# An antibody against a bacterial UBP-type domain

The antibody covers a patch of helix, strands and loops where charged side chains lie beside aromatic and aliphatic ones. The patch belongs to our target, a bacterial UBP-type domain-containing protein. Every structure and outcome here is computed, and none has been checked by experiment.

Target: MAQECAHLDQIRITDTDKHVCEDCVKTGSSWVHLRLCLSCGHVGCCDSSPNRHASKHFITSGHPLVRSIEAGESWVWCYVDRVVAGELAE

Starting antibody Fv: VH: QVQLVQSGGGVVQPRRSLRLSCAASGFTSTFYYDHWVRQAPGKGLEWVAVILYDGSVKYYADSVKGRFTVSRDNSKNTLYLQMNSLRAEDTSVYYCARESLSIDPETDDLEIEITWGQGTLVTVSS VL: QPVLTQPPSASGSPGQRVTISCSGSSSKSFDLAVNWYQQLPGTAPKLLIYSNNQRASGVPDRFSGSKSGTSASLAISGLQSEDEAVYYCAALPFRRPQGDVFGGGTKLTVL

Here is the predicted structure of the unmutated complex.
């Protein structure tokens, strides 16, 4: 992991039991893939989704890091640095 | 009404330095990235550097890393590119661009706006 | 470093529909947002499409973008002579810090 990201100290939450986009379910919308905010635990939909709730959450909250919660994926994305900032087990 | 106005280009010998300026006006956005993008004569676009609005994030293309420095002076609303150790392959039109990100309060959509400067030619020639 | 491949040229007649492709390297679970830019002769580039399929402000409905896997497309319907330009796709590189990687550009000729 030779990624340069200055925001890793903002990780507070690394897992979730949620399997839905929290904002999409409020409106009956669909998503493609899910992202977990590593600062507050928000679960939002990816940028390939119609609503892009994970990116909207970054803009409104300032929380820089998400992880994929899709099966077989472990990467962490930093919205501020625009890089894969690392990987988280499990 | 938003505008990026560039200056500082010209003809320069190899291994010399040049500083490009990009003055911003009319912007109301509060979260944005400023970019430098260049285009060699007859070639495509090449990203050069990026700086976050508050200066806390700076990244460079491998082709310029260690030679070019991006910076900003927020009191003058101006973006800079310091180009040191210039090479013939740095000859290009250099564009600055501002990438602004926001949420539209009426539609709740994520919006991206990109404004480009007019471009300035840098020619590195003996 | 990922490479975005575009055909070097495309053509169409006024009123027709043209598609310009942009192919990336291997697909990842990580979402790469694709932008499209138009560069008219002698001018700076202009954003047409961001986030795969979102039209930038002031861009007509006849421009549209789509993405499936590692492939993206720009479609221009109702082709007009002023659409003659070079079109670039761009995306953030996976696993590398920094800004966009541009495709090589597609020169569109309107005949």
């Amino acid at each position: 992991m030779a990624q340069e990201c200055a925001h890793l100290d903002q990780i507070r939450i690394t897992d979730t039991d949620k399997h839905v986009c929290e904002d999409c379910v409020k409106t009956g919308s669909s998503w493609v893939h899910l992202r977990l905010c590593l600062s507050c635990g928000h679960v939002g939909c990816c940028d390939s989704s119609p609503n892009r709730h994970a990116s909207k959450h970054f803009i409104t909250s300032g929380h820089p890091l998400v992880r994929s919660i899709e099966a077989g994926e472990s990467w962490v994305w930093c919205y501020v640095d625009r890089v894969v900032a690392g990987e988280l087990a499990e | 009404q938003v505008q990026l106005v560039q200056s500082g280009g010209g003809v320069v010998q190899p291994r010399r330095s040049l500083r490009l300026s990009c003055a911003a006006s009319g912007f109301t956005s509060t979260f944005y990235y400023d970019h430098w993008v260049r285009q060699a004569p007859g070639k495509g676009l090449e990203w050069v550097a990026v700086i976050l609005y508050d200066g806390s994030v700076k990244y460079y293309a491998d082709s310029v890393k260690g030679r070019f420095t991006v910076s900003r002076d927020n009191s003058k609303n101006t973006l800079y590119l310091q180009m040191n150790s210039l090479r013939a392959e740095d000859t290009s039109v250099y564009y600055c661009a501002r990438e602004s990100l926001s949420i539209d309060p009426e539609t709740d959509d994520l919006e991206i706006e990109i404004t480009w400067g007019q471009g300035t030619l840098v020619t590195v020639s003996s | 470093q990922p490479v975005l491949t575009q055909p070097p040229s495309a053509s169409g007649s006024p009123g027709q529909r043209v598609t310009i492709s942009c192919s990336g390297s291997s697909s990842k679970s990580f979402d790469l947002a694709v932008n499209w830019y138009q560069q008219l002769p002698g001018t700076a580039p202009k954003l047409l499409i961001y986030s795969n399929n979102q039209r930038a402000s002031g861009v007509p409905d006849r421009f549209s973008g789509s993405k499936s896997g590692t492939s993206a497309s720009l479609a221009i319907s109702g082709l007009q002579s002023e659409d003659e330009a070079v079109y670039y796709c761009a995306a953030l590189p996976f696993r590398r810090p920094q800004g966009d990687v541009f495709g090589g550009g597609t020169k569109l000729t309107v005949l």

Antibody residues are marked HC (heavy chain) or LC (light chain), numbered sequentially along each chain; unmarked residues are the target's. Each round is compared with the parent sequence, the best design so far.

## CDR-L1 and the heavy-chain loops

Problem: LC K28, in CDR-L1, has no stable contact with the target. What is your best estimate: does LC K28S strengthen, weaken or preserve binding?

Solution: Preserves it, by this estimate. Serine makes no lasting contact either, so the lysine's charge seems dispensable. The parent sequence stays.

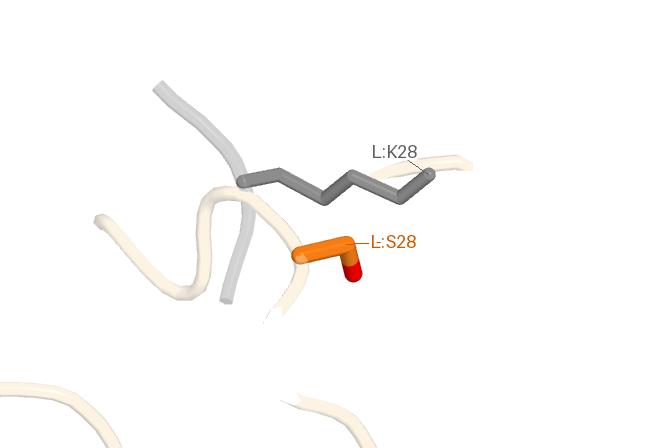
LC K28S, with no target residue near enough to draw; close-ups show old side chains gray, new ones orange and target residues blue. The close-ups each come from a single predicted structure, whose polar contacts are dashed; only those that persist from model to model count as bonds in the text.

Problem: In CDR-H3, HC I103 rests against K56 and I59 of the helix, while HC D109 grazes K56. What does HC I103N/D109H do to the strength of the complex?

Solution: Weakens it greatly, in the prediction, and we drop both edits. The antibody can no longer be placed reliably. Lost hydrophobic packing or lost negative charge near K56 could be responsible.

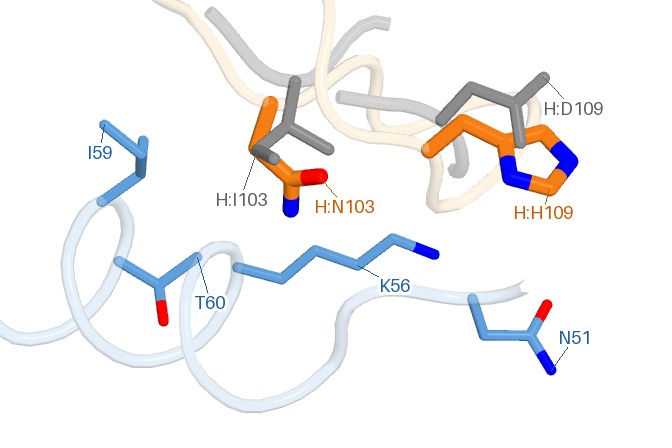
HC I103N/D109H with target N51, K56, I59 and T60.

Problem: HC D108, in CDR-H3, has a backbone hydrogen bond to K56. LC D31, in CDR-L1, salt-bridges R35, touches C46 and hydrogen-bonds to S48. Would HC D108E/LC D31Y help or hurt the interaction?

Solution: Neither, as modelled, so the parent sequence stays. Glutamate keeps the backbone bond and the charge. Tyrosine loses the aspartate's contacts, but LC F94 now meets W75, perhaps compensating.

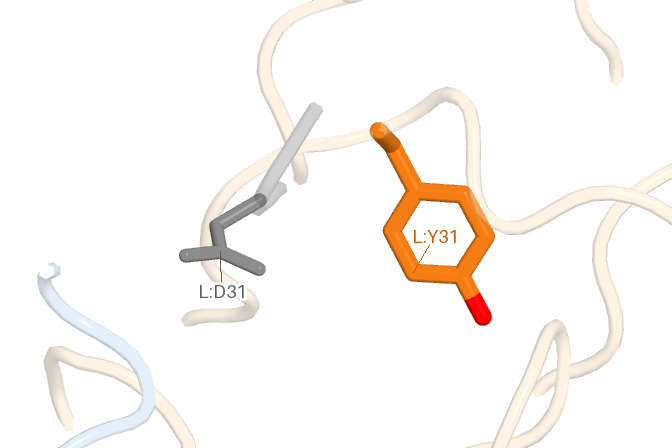
LC D31Y, with the old binder overlaid on the new pose and no target residue within drawing range.

Problem: LC F30, in CDR-L1, lies against W75 and W77. Would you expect LC F30W to strengthen, weaken or preserve binding?

Solution: Preserve it, by this estimate, and the edit is left behind. The larger ring finds no steady partner, though LC F94 again reaches W75 and may cover the loss.

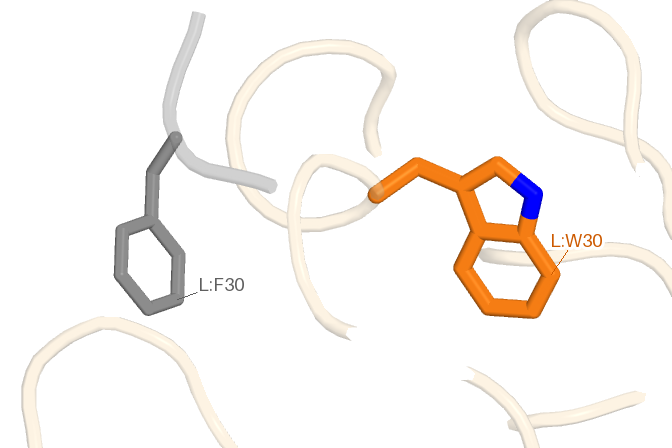
LC F30W, with the old binder overlaid on the new pose and no target residue close enough to show.

Problem: HC V57, in CDR-H2, brushes V80 and D81, and LC S29, in CDR-L1, touches and hydrogen-bonds to E73. What does HC V57K/LC S29N do to the complex?

Solution: Weakens it, by prediction, so neither edit stays. Lysine reaches D81 and bonds to the E4 backbone, but asparagine lets go of E73. HC Y59 also loses its packing with D81, and LC P97 with V83. These losses may outweigh the gains, though we cannot separate the edits.

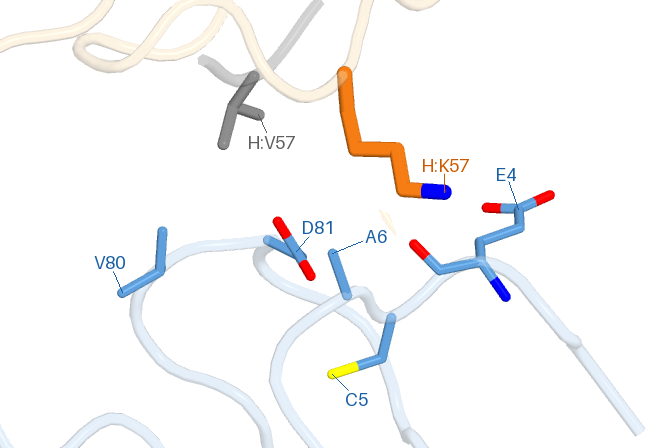
HC V57K with target E4, C5, A6, V80 and D81.

## Around D47, R52 and the helix

Problem: LC S51, in CDR-L2, contacts R52 and hydrogen-bonds to it. Would LC S51L help or hurt?

Solution: Help, as modelled, and this becomes the parent sequence. Leucine lies against R52 and bonds to it through the backbone, plausibly covering more of the arginine's hydrocarbon stem. LC N53 gains a hydrogen bond to R52 as HC L110 loses its own, and HC D108 now salt-bridges K56.

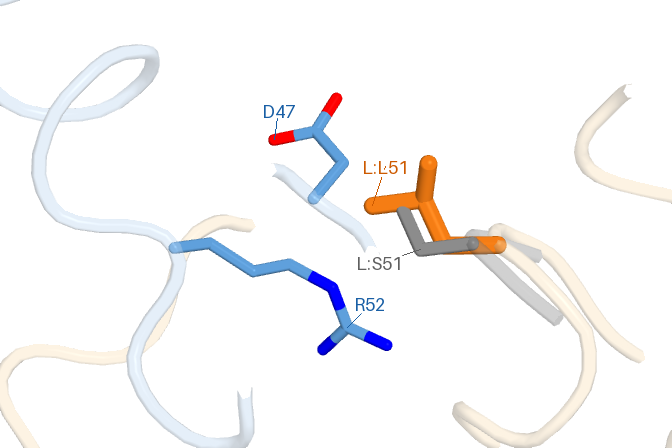
LC S51L with target D47 and R52.

Problem: LC A33, in CDR-L1, holds no steady contact. By your estimate, does LC A33N strengthen, weaken or preserve binding?

Solution: Strengthens it, by this estimate, and the edit joins the parent sequence. Asparagine touches D47 and hydrogen-bonds to it. The likely reason is that its amide offers the carboxylate a donor, which a methyl group cannot.

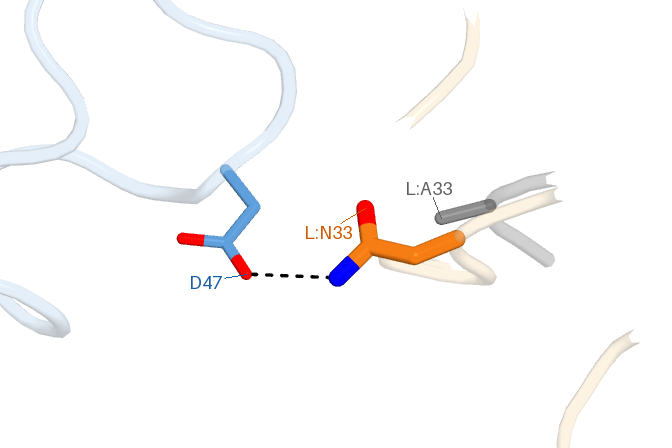
LC A33N with target D47.

Problem: HC I103 still sits against K56 and I59. What does HC I103V do to the strength of the complex?

Solution: Nothing notable is predicted, so isoleucine stays. Valine keeps those partners and adds T60, although LC R95 loses its salt bridge to E87. A smaller branched hydrophobic side chain apparently serves as well.

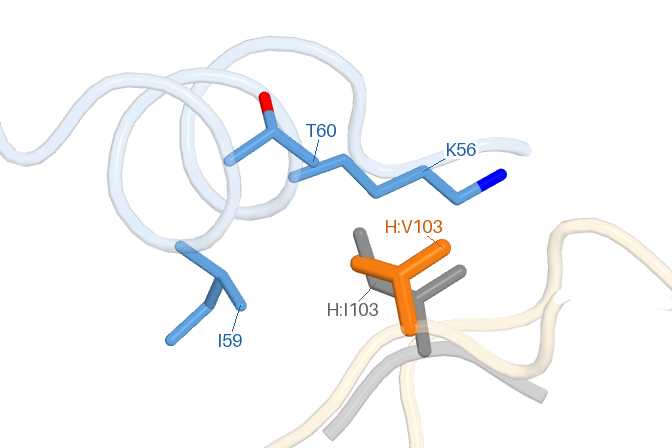
HC I103V with target K56, I59 and T60.

Problem: HC L101, also in CDR-H3, leans on I59. Would HC L101Y help or hurt the interaction?

Solution: Hurt, in the prediction, so leucine stays. Tyrosine still meets I59 and adds a hydrogen bond to R82. These contacts do not explain the decline, and they remind us that an extra bond need not pay.

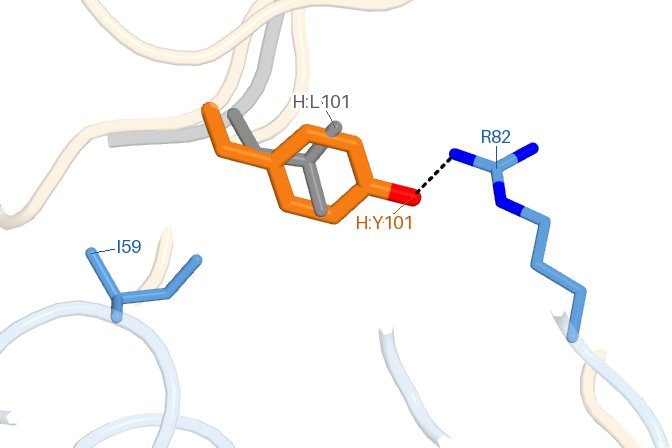
HC L101Y with target I59 and R82.

Problem: LC L51 lies along R52, with a backbone hydrogen bond to it. Do you expect LC L51R to strengthen, weaken or preserve binding?

Solution: Weaken it sharply, by this estimate, and we keep leucine. Arginine salt-bridges D47 but brings its positive charge close to R52, and the bridge from HC D108 to K56 disappears. Repulsion is a likely cause, since neutral serine and leucine both fare better.

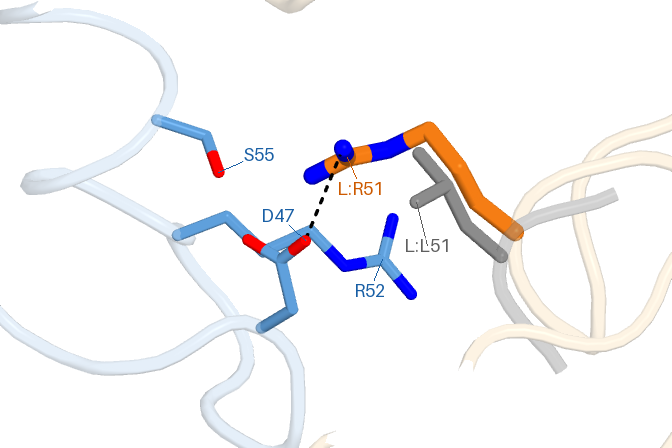
LC L51R with target D47, R52 and S55.

## The loops and strands of the target

Problem: In the current parent sequence, LC D31 hydrogen-bonds to S48. What does LC D31Y do to the complex on its own?

Solution: Nothing notable, as computed, and it is not adopted. Tyrosine again has no lasting partner, while LC F94 picks up W77. The bond to S48 looks expendable.

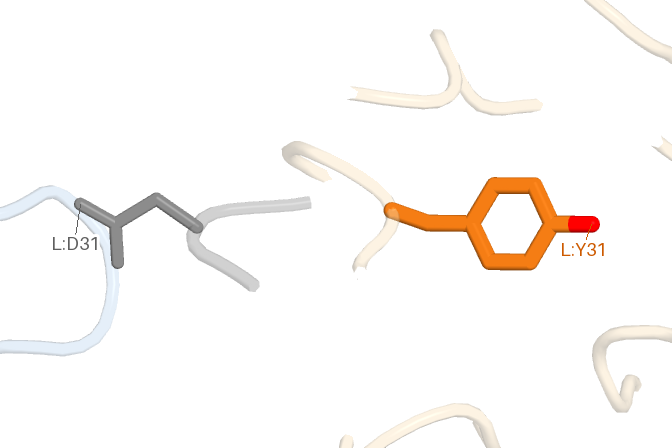
LC D31Y, with the old binder overlaid on the new pose and no target residue near enough to appear.

Problem: HC Y59, in CDR-H2, rests on D81 and hydrogen-bonds to both it and the E4 backbone. Would HC Y59R help or hurt?

Solution: Neither, by prediction, so tyrosine stays. Arginine contacts and salt-bridges E4, and HC V57 settles against V80. This acidic corner seems to accept either arrangement.

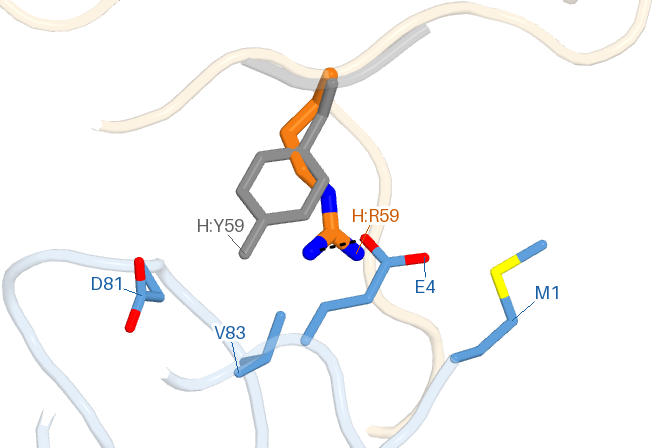
HC Y59R with target M1, E4, D81 and V83.

Problem: LC Q98, in CDR-L3, makes no persistent contact. What is your estimate for LC Q98L: stronger, weaker or preserved binding?

Solution: Preserved, by this estimate, and the parent sequence is unchanged. Leucine also fails to engage, so its hydrophobic surface presumably has nothing to cover.

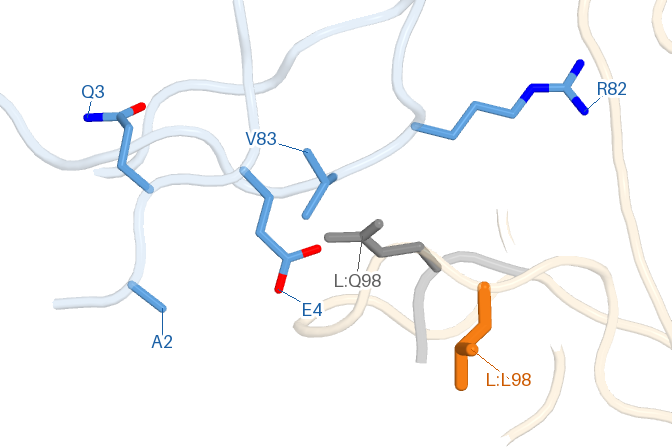
LC Q98L with target A2, Q3, E4, R82 and V83.

Problem: HC Y33, in CDR-H1, lies against R82 and hydrogen-bonds to the backbone of Y79 and V80. What does HC Y33I do to the strength of the complex?

Solution: Weakens it severely, as modelled, and we discard it. No dependable binding geometry emerges. Isoleucine lacks both the flat ring and the hydroxyl, suggesting that hydrophobicity alone is insufficient here.

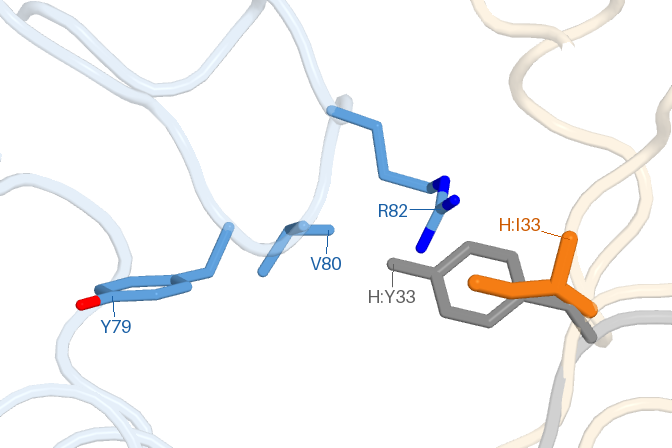
HC Y33I with target Y79, V80 and R82.

Problem: HC Y33 retains those contacts, and HC D108 holds K56 by a salt bridge and a backbone hydrogen bond. Would HC Y33S/D108Q help or hurt?

Solution: Hurt badly, in the prediction, so both are dropped. Serine bonds to R82 but misses the backbone that tyrosine reached, probably because it is too short. Glutamine keeps the backbone bond to K56 without the salt bridge. Either edit could contribute, though the previous round casts suspicion on losing tyrosine.

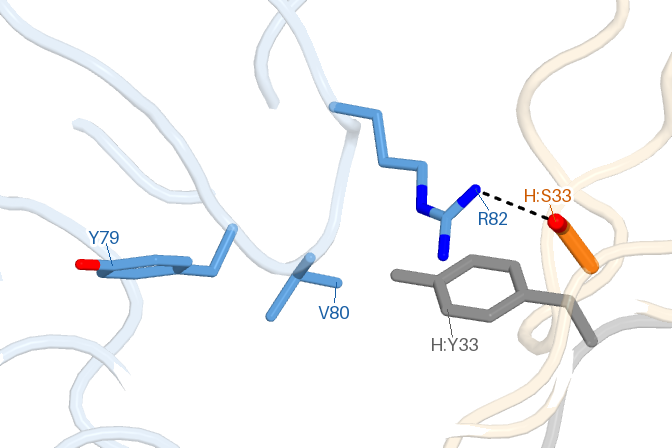
HC Y33S with target Y79, V80 and R82.

Problem: LC D31 bonds to S48, and LC F94, in CDR-L3, nestles against W75 and V84. Would you estimate that LC D31L/F94R strengthens, weakens or preserves binding?

Solution: Weakens it, by this estimate, and the parent sequence stands. Leucine has no steady contact, arginine only skims V83 and V84, and LC R95 loses E87. The S48 bond was expendable earlier, so a charge beside hydrophobic strands is the likelier cause, though it is not tested alone.

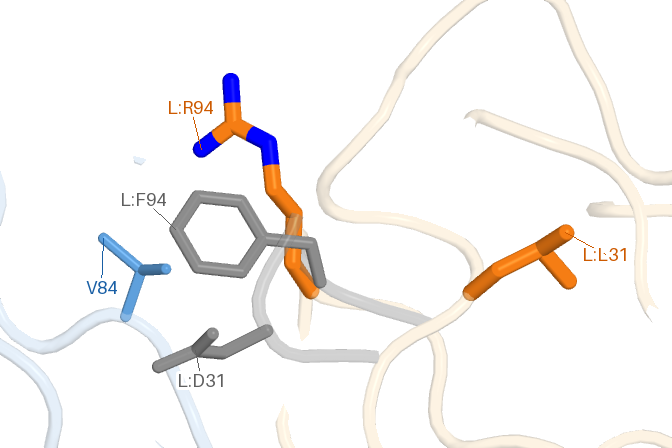
LC D31L/F94R with target V84, the old binder overlaid on the new pose.

Problem: LC F94 contacts W75 and V84, while its neighbour LC R95 touches V84 and salt-bridges E87. What does LC F94P/R95Y do to the complex?

Solution: Strengthens it, as predicted, and both edits are kept. Proline forms a backbone-to-backbone hydrogen bond with V84, tyrosine rests on V84, and LC S29 gains a backbone bond to W75. Proline may shape the loop to suit the strand while tyrosine covers it, but neither can be credited alone.

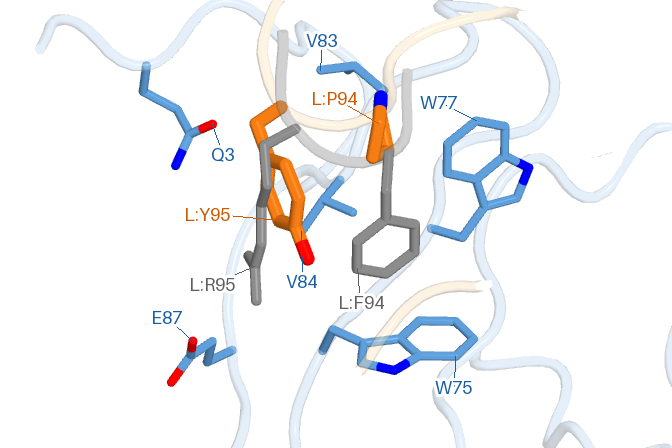
LC F94P/R95Y with target Q3, W75, W77, V83, V84 and E87.

## The whole interface

The best design carries LC A33N/S51L/F94P/R95Y and is predicted to bind far better than the starting antibody, with a confidently modelled interface.

Final sequence: VH: QVQLVQSGGGVVQPRRSLRLSCAASGFTSTFYYDHWVRQAPGKGLEWVAVILYDGSVKYYADSVKGRFTVSRDNSKNTLYLQMNSLRAEDTSVYYCARESLSIDPETDDLEIEITWGQGTLVTVSS VL: QPVLTQPPSASGSPGQRVTISCSGSSSKSFDLNVNWYQQLPGTAPKLLIYLNNQRASGVPDRFSGSKSGTSASLAISGLQSEDEAVYYCAALPPYRPQGDVFGGGTKLTVL

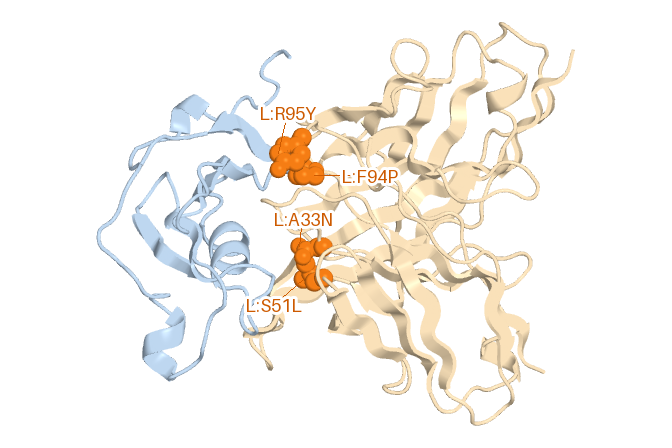
The final complex, with the target pale blue, the binder pale orange and side chains that differ from the start as orange spheres.

The predictions favor tyrosine at HC 33, spanning R82 and the backbone of Y79 and V80. Along the helix, they favor aliphatic side chains against I59: leucine at HC 101, and isoleucine or valine at HC 103. The acids HC E99 and HC D108 pair with R82 and K56, though their individual worth is untested.

On the light chain, they favor leucine at LC 51 against R52 and a hydrogen-bond donor at LC 33 for D47. At V84, they favor proline and tyrosine together at LC 94 and 95, pairing backbones and covering hydrophobic surface.

They argue against positive charge beside R52, replacing HC Y33, or tyrosine at HC 101. With less certainty, they also disfavor a polar residue at HC 103 and arginine at LC 94.